Mutating a nanobody against a Katanobacteria acylphosphatase

The target is an acylphosphatase from Katanobacteria: MKCVKCIVSGKVQGVGFRWSVKHEADTLKIKGYAENLSDGSVEILACGDNGNIEKIMEWLNKGGPMFAKIGNVRLHEVSLDQMPDTFETR

The starting binder is a nanobody (VHH): QVQLQESGGGLVQPGGSLRLSCAASGTIFAKNVMGWYRQAPGKERELVASISSSLLAIYAESVEGRFTISRDNVKNTLYLQMNSLKPEDTAMYYCRDWPTRSWGQGTQVTVSS

Structure prediction before any mutation:
Amino acid sequence: MKCVKCIVSGKVQGVGFRWSVKHEADTLKIKGYAENLSDGSVEILACGDNGNIEKIMEWLNKGGPMFAKIGNVRLHEVSLDQMPDTFETR
Amino acid sequence: QVQLQESGGGLVQPGGSLRLSCAASGTIFAKNVMGWYRQAPGKERELVASISSSLLAIYAESVEGRFTISRDNVKNTLYLQMNSLKPEDTAMYYCRDWPTRSWGQGTQVTVSS
Repeated sequence: MKCVKCIVSGKVQGVGFRWSVKHEADTLKIKGYAENLSDGSVEILACGDNGNIEKIMEWLNKGGPMFAKIGNVRLHEVSLDQMPDTFETR
Repeated sequence: QVQLQESGGGLVQPGGSLRLSCAASGTIFAKNVMGWYRQAPGKERELVASISSSLLAIYAESVEGRFTISRDNVKNTLYLQMNSLKPEDTAMYYCRDWPTRSWGQGTQVTVSS
């Protein structure tokens, strides 16, 4: 069980990106959120099995959903006191 | 059978640079997401950077702006250019082929005065 926080920039707001991330996360049993930030980027918190975290990162590396245009992704590992139970769009 | 061979590690002073290479065989390198990971003593292996066939890169926040991942699909070689090295970058660095989940044997990077 591992948690990462990702900041995804590009054309990623207003194009269904957060819902696409939720769909991938639900399939991979990943919990957390995808949240629009004021600078136009999306923050993703992803908590799950290490192999499944790598799978969702591979999906992002390949461009994510067809309608989004990912420009940059950066991430760091996080430690949480309380694990999320669901994956939410925010 | 996938074979990954890292090279280019060494001892370097803070602020210095190194370029790591990973030669790959036994895989469809040009289509794969490839990554560099590192493991410092007593810590778990962590992603440093990954790059897709379309050259979209993901970076750990701790190395963004200092490290550059790249690939040469003719030579089936993955690279990591490491600039402005810090003591906290000291680790064994591993190449990973994501589809096959294969690892190389690692190359040591030590940043010390």

The site spans a target helix carrying Glu54, Lys55, Met57, Glu58, Asn61 and Lys62, and a strand running from Asn72 to Glu77. Residues are numbered sequentially along each chain, not by an antibody scheme. All structures and binding effects here are computed predictions, and none was measured in a laboratory.

At the start, the binder's Tyr37, Arg96 and Trp98 gather around target Glu54, while its Val33 and several CDR2 residues meet target Asn61. The binder's Tyr59 and Glu61 make backbone hydrogen bonds to the strand. Each design mutates the running best, initially this starting sequence.

Q: What does S53G/L56K/W98F do?

A: Predicted affinity rises, and this becomes the running best. Binder position 53 has no steady contact before or after. Lys56 keeps the backbone hydrogen bond to target Asn61 but gives up leucine's packing against Asn61 and Ile70. In CDR3, Phe98 still rests on target Glu54 and Glu58 but no longer reaches Met57.

Elsewhere, binder Ser52, Ile58 and Tyr59 lose contacts with the target's Asn61 backbone, Leu75 and Val73, respectively. These losses do not explain the gain, and no single mutation can take credit.

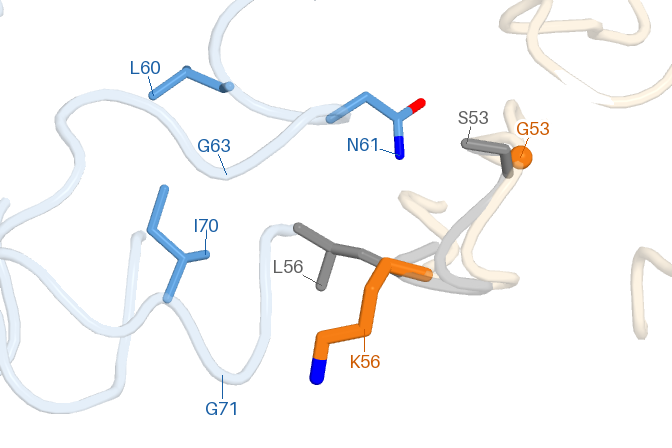
L56K and S53G with target Leu60, Asn61, Gly63, Ile70 and Gly71, showing old side chains in gray, new ones in orange and target residues in blue. Each close-up shows one of several predicted models, with close polar atoms joined by dashes; some don't hold up in repeat predictions, and the text doesn't count them.

Q: How does S52R/Y59I/R101A fare?

A: It brings a large predicted loss, and the model cannot place the binder reliably. Previously, binder Ser52 lay against target Asn61, Tyr59 bonded to the backbone of target Leu75, and Arg101 sat near the target's like-charged Lys55. A long arginine at 52 may crowd the helix, though its effect is not isolated.

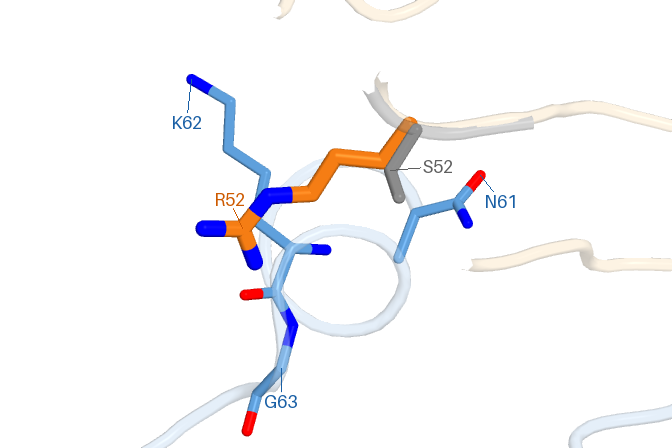
S52R overlaid on the earlier pose, with target Asn61, Lys62 and Gly63.

Q: What about Y59F alone?

A: Predicted affinity holds level, so the running best stays. This CDR2 residue keeps its backbone bond to target Leu75 and adds one to Val73. Main-chain bonds do not use tyrosine's hydroxyl, which may be why removing it matters little.

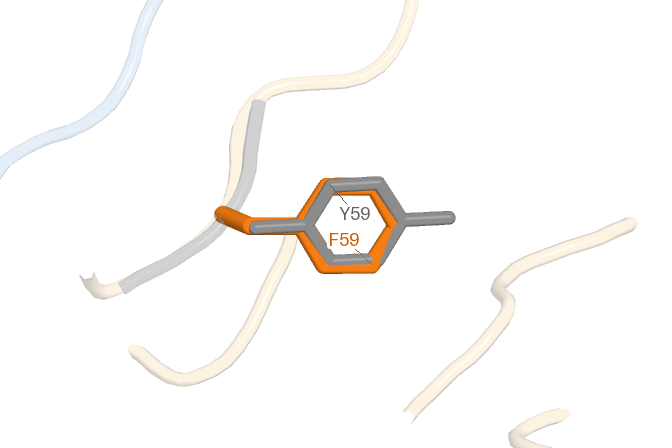
Y59F, with no target residue close enough to draw.

Q: What happens with Y59W/R101E?

A: The prediction is essentially unchanged, and neither mutation is kept. Binder Trp59 bonds through its backbone to target Val73 as well as Leu75. Glu101 removes the positive charge near target Lys55 but only grazes that residue, suggesting little to gain from this charge reversal.

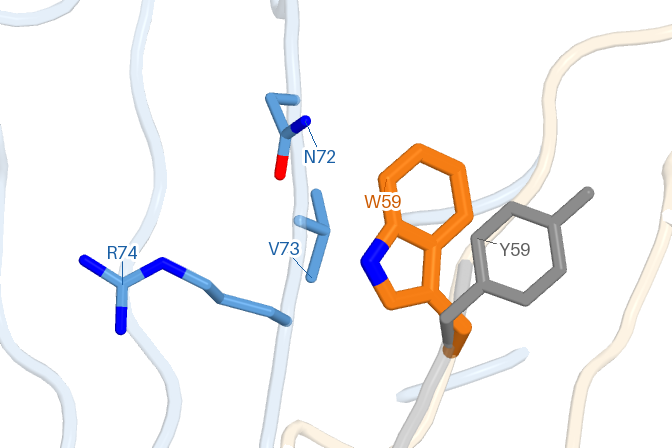
Y59W with target Asn72, Val73 and Arg74.

Q: Where does S50N/I51P lead?

A: Predicted affinity falls sharply, with no dependable complex. In CDR2, Ser50 had hydrogen-bonded to target Asn61, which Ile51 only brushed. Asparagine may be too long to reproduce that bond, and proline could distort the binder's strand.

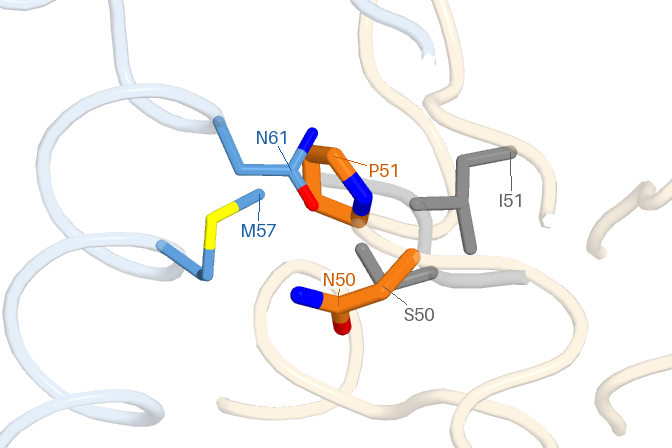
S50N and I51P overlaid on the earlier pose, with target Met57 and Asn61.

Q: And S50A/R96I/R101Y?

A: This is expected to hurt badly, and the binding position becomes uncertain. The binder gives up Ser50's hydroxyl, which bonded to target Asn61, and Arg96's charge, which paired with target Glu54. Either loss could outweigh any relief from removing Arg101 near target Lys55.

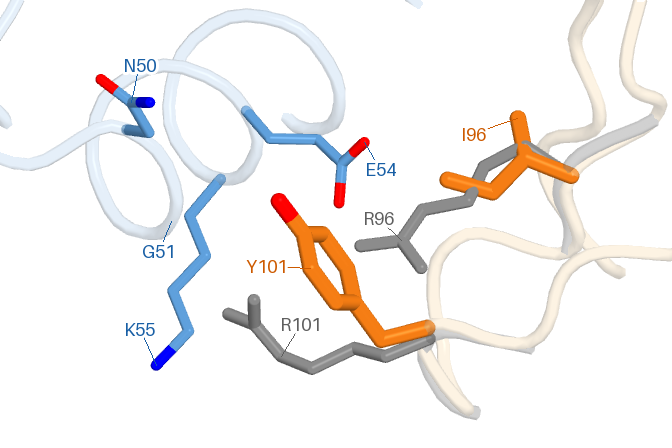
R101Y and R96I overlaid on the earlier pose, with target Asn50, Gly51, Glu54 and Lys55.

Q: What does S50A do by itself?

A: The design is far less likely to bind, by the model, which finds no convincing pose. Alanine differs from serine only in lacking the hydroxyl, so the hydrogen bond from binder Ser50 to target Asn61 appears central. This mutation alone could account for the previous result.

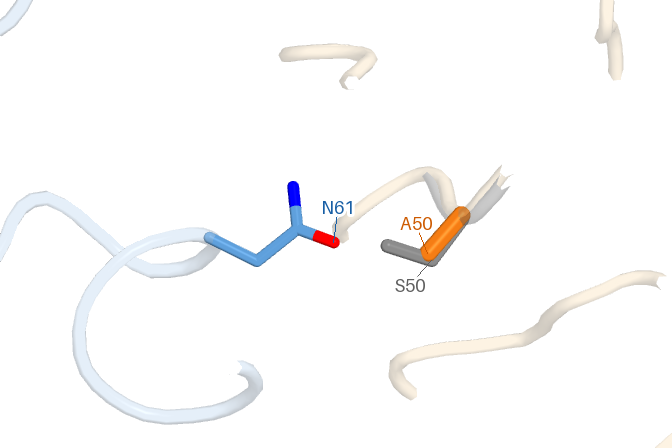
S50A overlaid on the earlier pose, with target Asn61.

Q: How about S50P/I58L?

A: The predicted loss is large, and no clear pose emerges. Proline cannot supply Ser50's bond to target Asn61. Leucine also reshapes the CDR2 side chain that nestled against target Met57, Asn61 and Val73, but losing the serine may be enough.

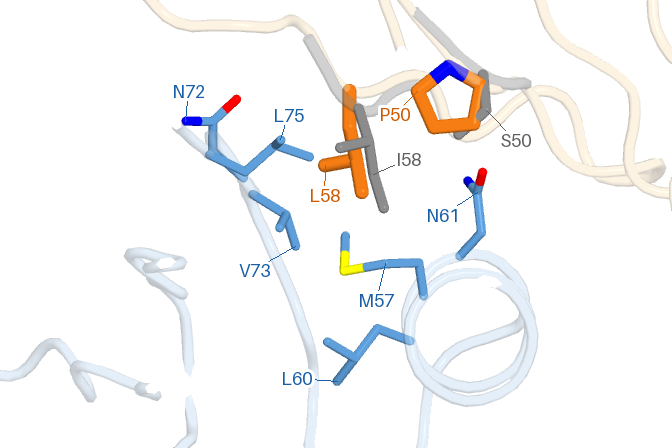
I58L and S50P overlaid on the earlier pose, with target Met57, Leu60, Asn61, Asn72, Val73 and Leu75.

Q: What comes of V33D in CDR1?

A: Predicted affinity drops steeply, leaving the binder without a settled position. Its Val33 had packed against target Glu58, Asn61 and Lys62. Aspartate probably pays for shedding water there and for bringing a negative charge close to Glu58.

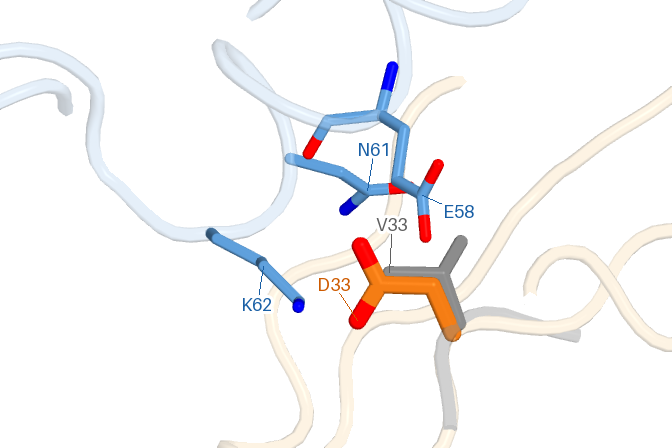
V33D overlaid on the earlier pose, with target Glu58, Asn61 and Lys62.

Q: What is the effect of S50N/P99G?

A: It is expected to hurt greatly, and the modelled pose is unreliable. Binder Pro99 in CDR3 made only glancing contact with target Glu58, though glycine might loosen the loop. Disturbing Ser50's bond to target Asn61 is the simpler inference.

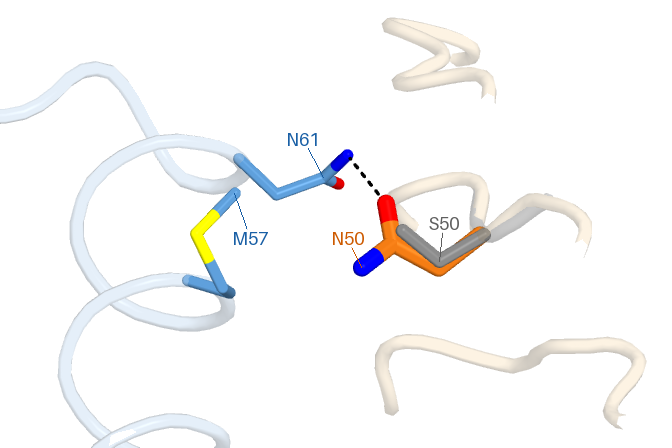
S50N with target Met57 and Asn61.

Q: How does Y59L/R96K compare?

A: Predicted affinity falls a long way. Binder Lys96 retains the salt bridge to target Glu54, and Leu59 bonds to the backbone of target Val73 as well as Leu75. Binder Ile58 gains packing against target Leu75, while Phe98 loses its packing against target Glu54. Lysine may organize this corner less well than arginine's broad, flat tip, but the two mutations are not separated here.

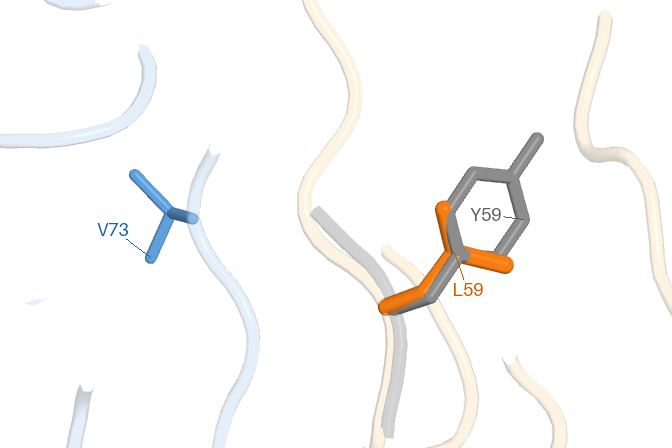
Y59L with target Val73.

Q: What about I51E/R101T?

A: A large predicted loss follows, with no trustworthy pose. Binder Ile51 hardly met target Asn61, and Arg101 only brought a like charge near target Lys55, so the contacts explain little. Glutamate at 51 might disturb the nanobody's own packing.

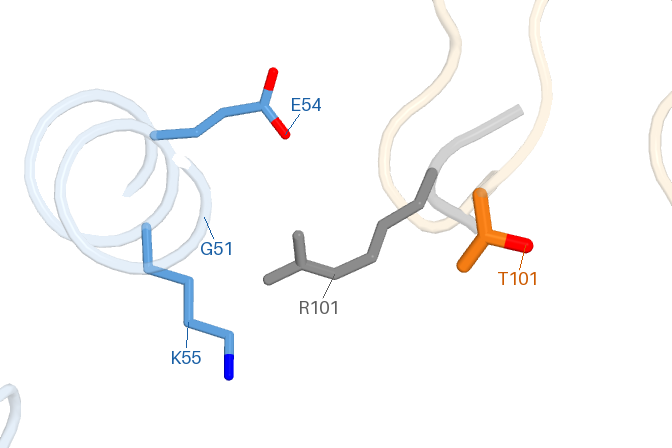
R101T overlaid on the earlier pose, with target Gly51, Glu54 and Lys55.

Q: What does A57T do in CDR2?

A: It is expected to help, and it joins the running best. Alanine skimmed target Asn61, and threonine lightly touches Val73 too. Binder Tyr59 regains its backbone bond to target Val73, while Arg101 trades its proximity to target Lys55 for a salt bridge with Glu54. Threonine favors extended backbones, so it may steady the segment that pairs with the target strand.

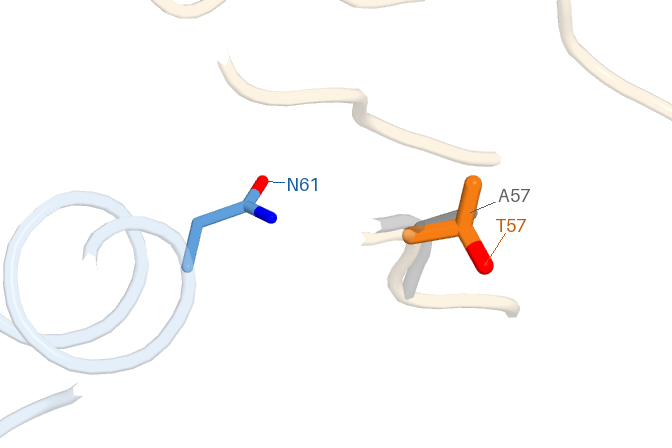
A57T with target Asn61.

Q: And T57W at the same position?

A: Predicted affinity falls heavily, so Thr57 stays. Tryptophan makes the same faint contacts with target Asn61 and Val73, while binder Glu64 loses a hydrogen bond to target Asn72. The bulky ring may fit poorly, but these contacts hardly explain so large an effect.

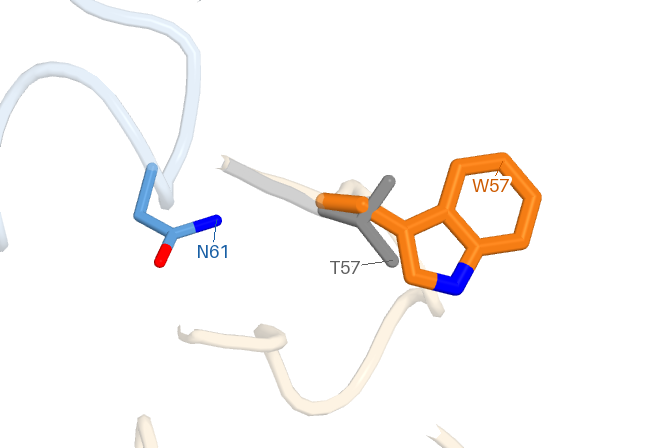
T57W with target Asn61.

Q: What happens with Y59L/R101A?

A: There is no appreciable predicted change, and the running best stands. Binder Leu59 keeps the backbone bonds to target Val73 and Leu75, and Ile58 gains packing against the latter. Binder Arg101's salt bridge to target Glu54 disappears, as do Glu64's contacts with target Asn72 and Arg74, so these look dispensable. Tolerance of Y59L here also points to R96K as the likelier cause of the Y59L/R96K loss.

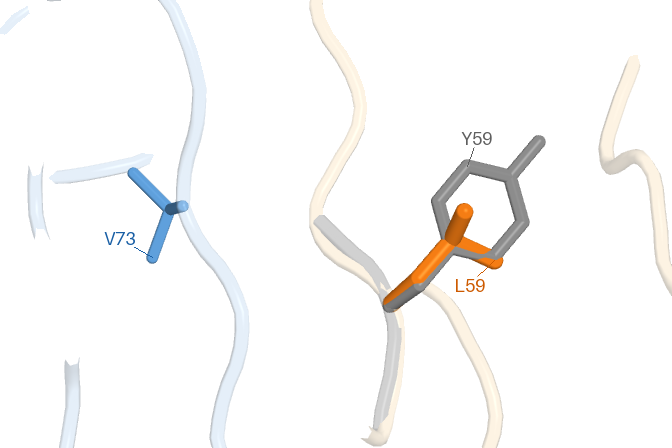
Y59L with target Val73.

Q: How does I58L/Y59P turn out?

A: Binding is much less likely, by the model, and no firm pose remains. Binder Ile58 had fitted against target Met57, Leu60, Asn61 and Val73, where leucine's different branching may not suit. Proline at 59 lacks the backbone NH used in strand pairing. Either mutation could be responsible.

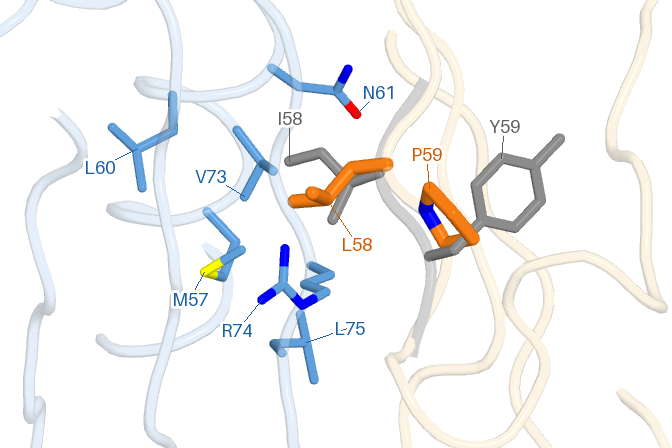
I58L and Y59P overlaid on the earlier pose, with target Met57, Leu60, Asn61, Val73, Arg74 and Leu75.

Q: Where does I58R/F98V lead?

A: To a steep predicted loss and an unresolved binding position. Arginine brings charge to the largely nonpolar patch under binder Ile58, while valine has less reach than Phe98 toward target Glu54 and Glu58. Both are plausible causes.

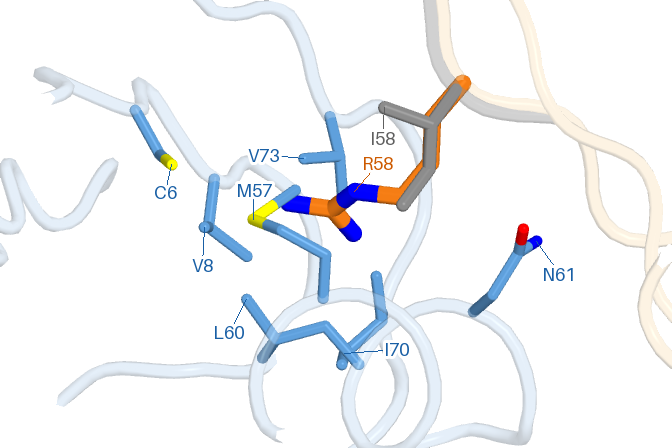
I58R overlaid on the earlier pose, with target Cys6, Val8, Met57, Leu60, Asn61, Ile70 and Val73.

Q: What about R96W/F98L/P99Q in CDR3?

A: This is expected to hurt severely, and the model cannot settle on a complex. Tryptophan cannot replace Arg96's salt bridge to target Glu54, and leucine removes the ring that lay across target Glu54 and Glu58. These seem likelier causes than losing binder Pro99's slight contact with target Glu58.

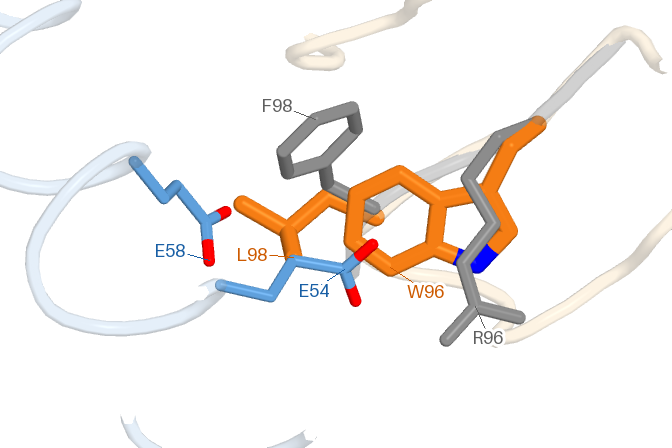
F98L and R96W overlaid on the earlier pose, with target Glu54 and Glu58.

Q: What does I28D/P99K do?

A: It gives a predicted gain and becomes the running best. Position 28 in CDR1 has no lasting target contact either way, and binder Lys99, like proline, only brushes target Glu58. Lysine may complement the acidic helix face from a distance, but the contacts do not explain the gain or say which mutation supplies it.

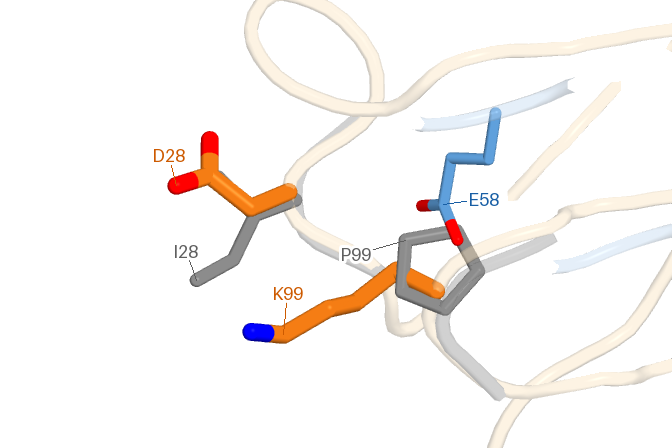
P99K and I28D with target Glu58.

The best design overall carries I28D/S53G/L56K/A57T/W98F/P99K and is predicted to bind far better than the start, with a confidently modelled interface.

Its sequence is: QVQLQESGGGLVQPGGSLRLSCAASGTDFAKNVMGWYRQAPGKERELVASISGSLKTIYAESVEGRFTISRDNVKNTLYLQMNSLKPEDTAMYYCRDFKTRSWGQGTQVTVSS

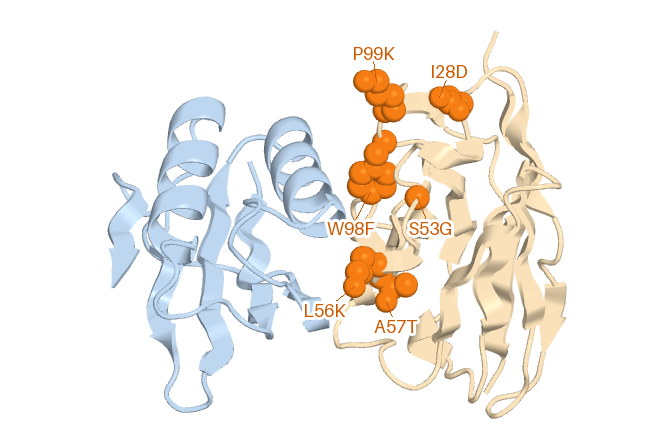
The whole final complex, with the target in pale blue, the binder in pale orange and side chains that differ from the start as orange spheres.

Against this target, the predictions favor a close fit around the helix residue Asn61. The binder's Ser50 supplies a small hydroxyl to bond with it, and Val33 a compact, uncharged side chain beside it. Single mutations support both choices. Evidence from combined mutations also favors a nonpolar Ile58 against target Met57 and Val73, Arg96 paired with target Glu54, and an aromatic ring at 98 over target Glu54 and Glu58.

Along the target's Val73 and Leu75, the predictions favor backbone pairing. Binder position 59 can be aromatic or leucine, and position 57 does better with threonine than with alanine or tryptophan. Binder Tyr37 bonds to target Glu54, and binder Glu61 to target Arg74, Leu75 and His76, though neither is tested by mutation. Binder position 101 appears flexible in its chemistry, and Asp28 with Lys99 is favored as a pair. The changes to avoid, by the model, are replacing Ser50 or Arg96, putting an acid at 33 and, less certainly, placing charge at 51 or 58 or proline in the CDR2 strands.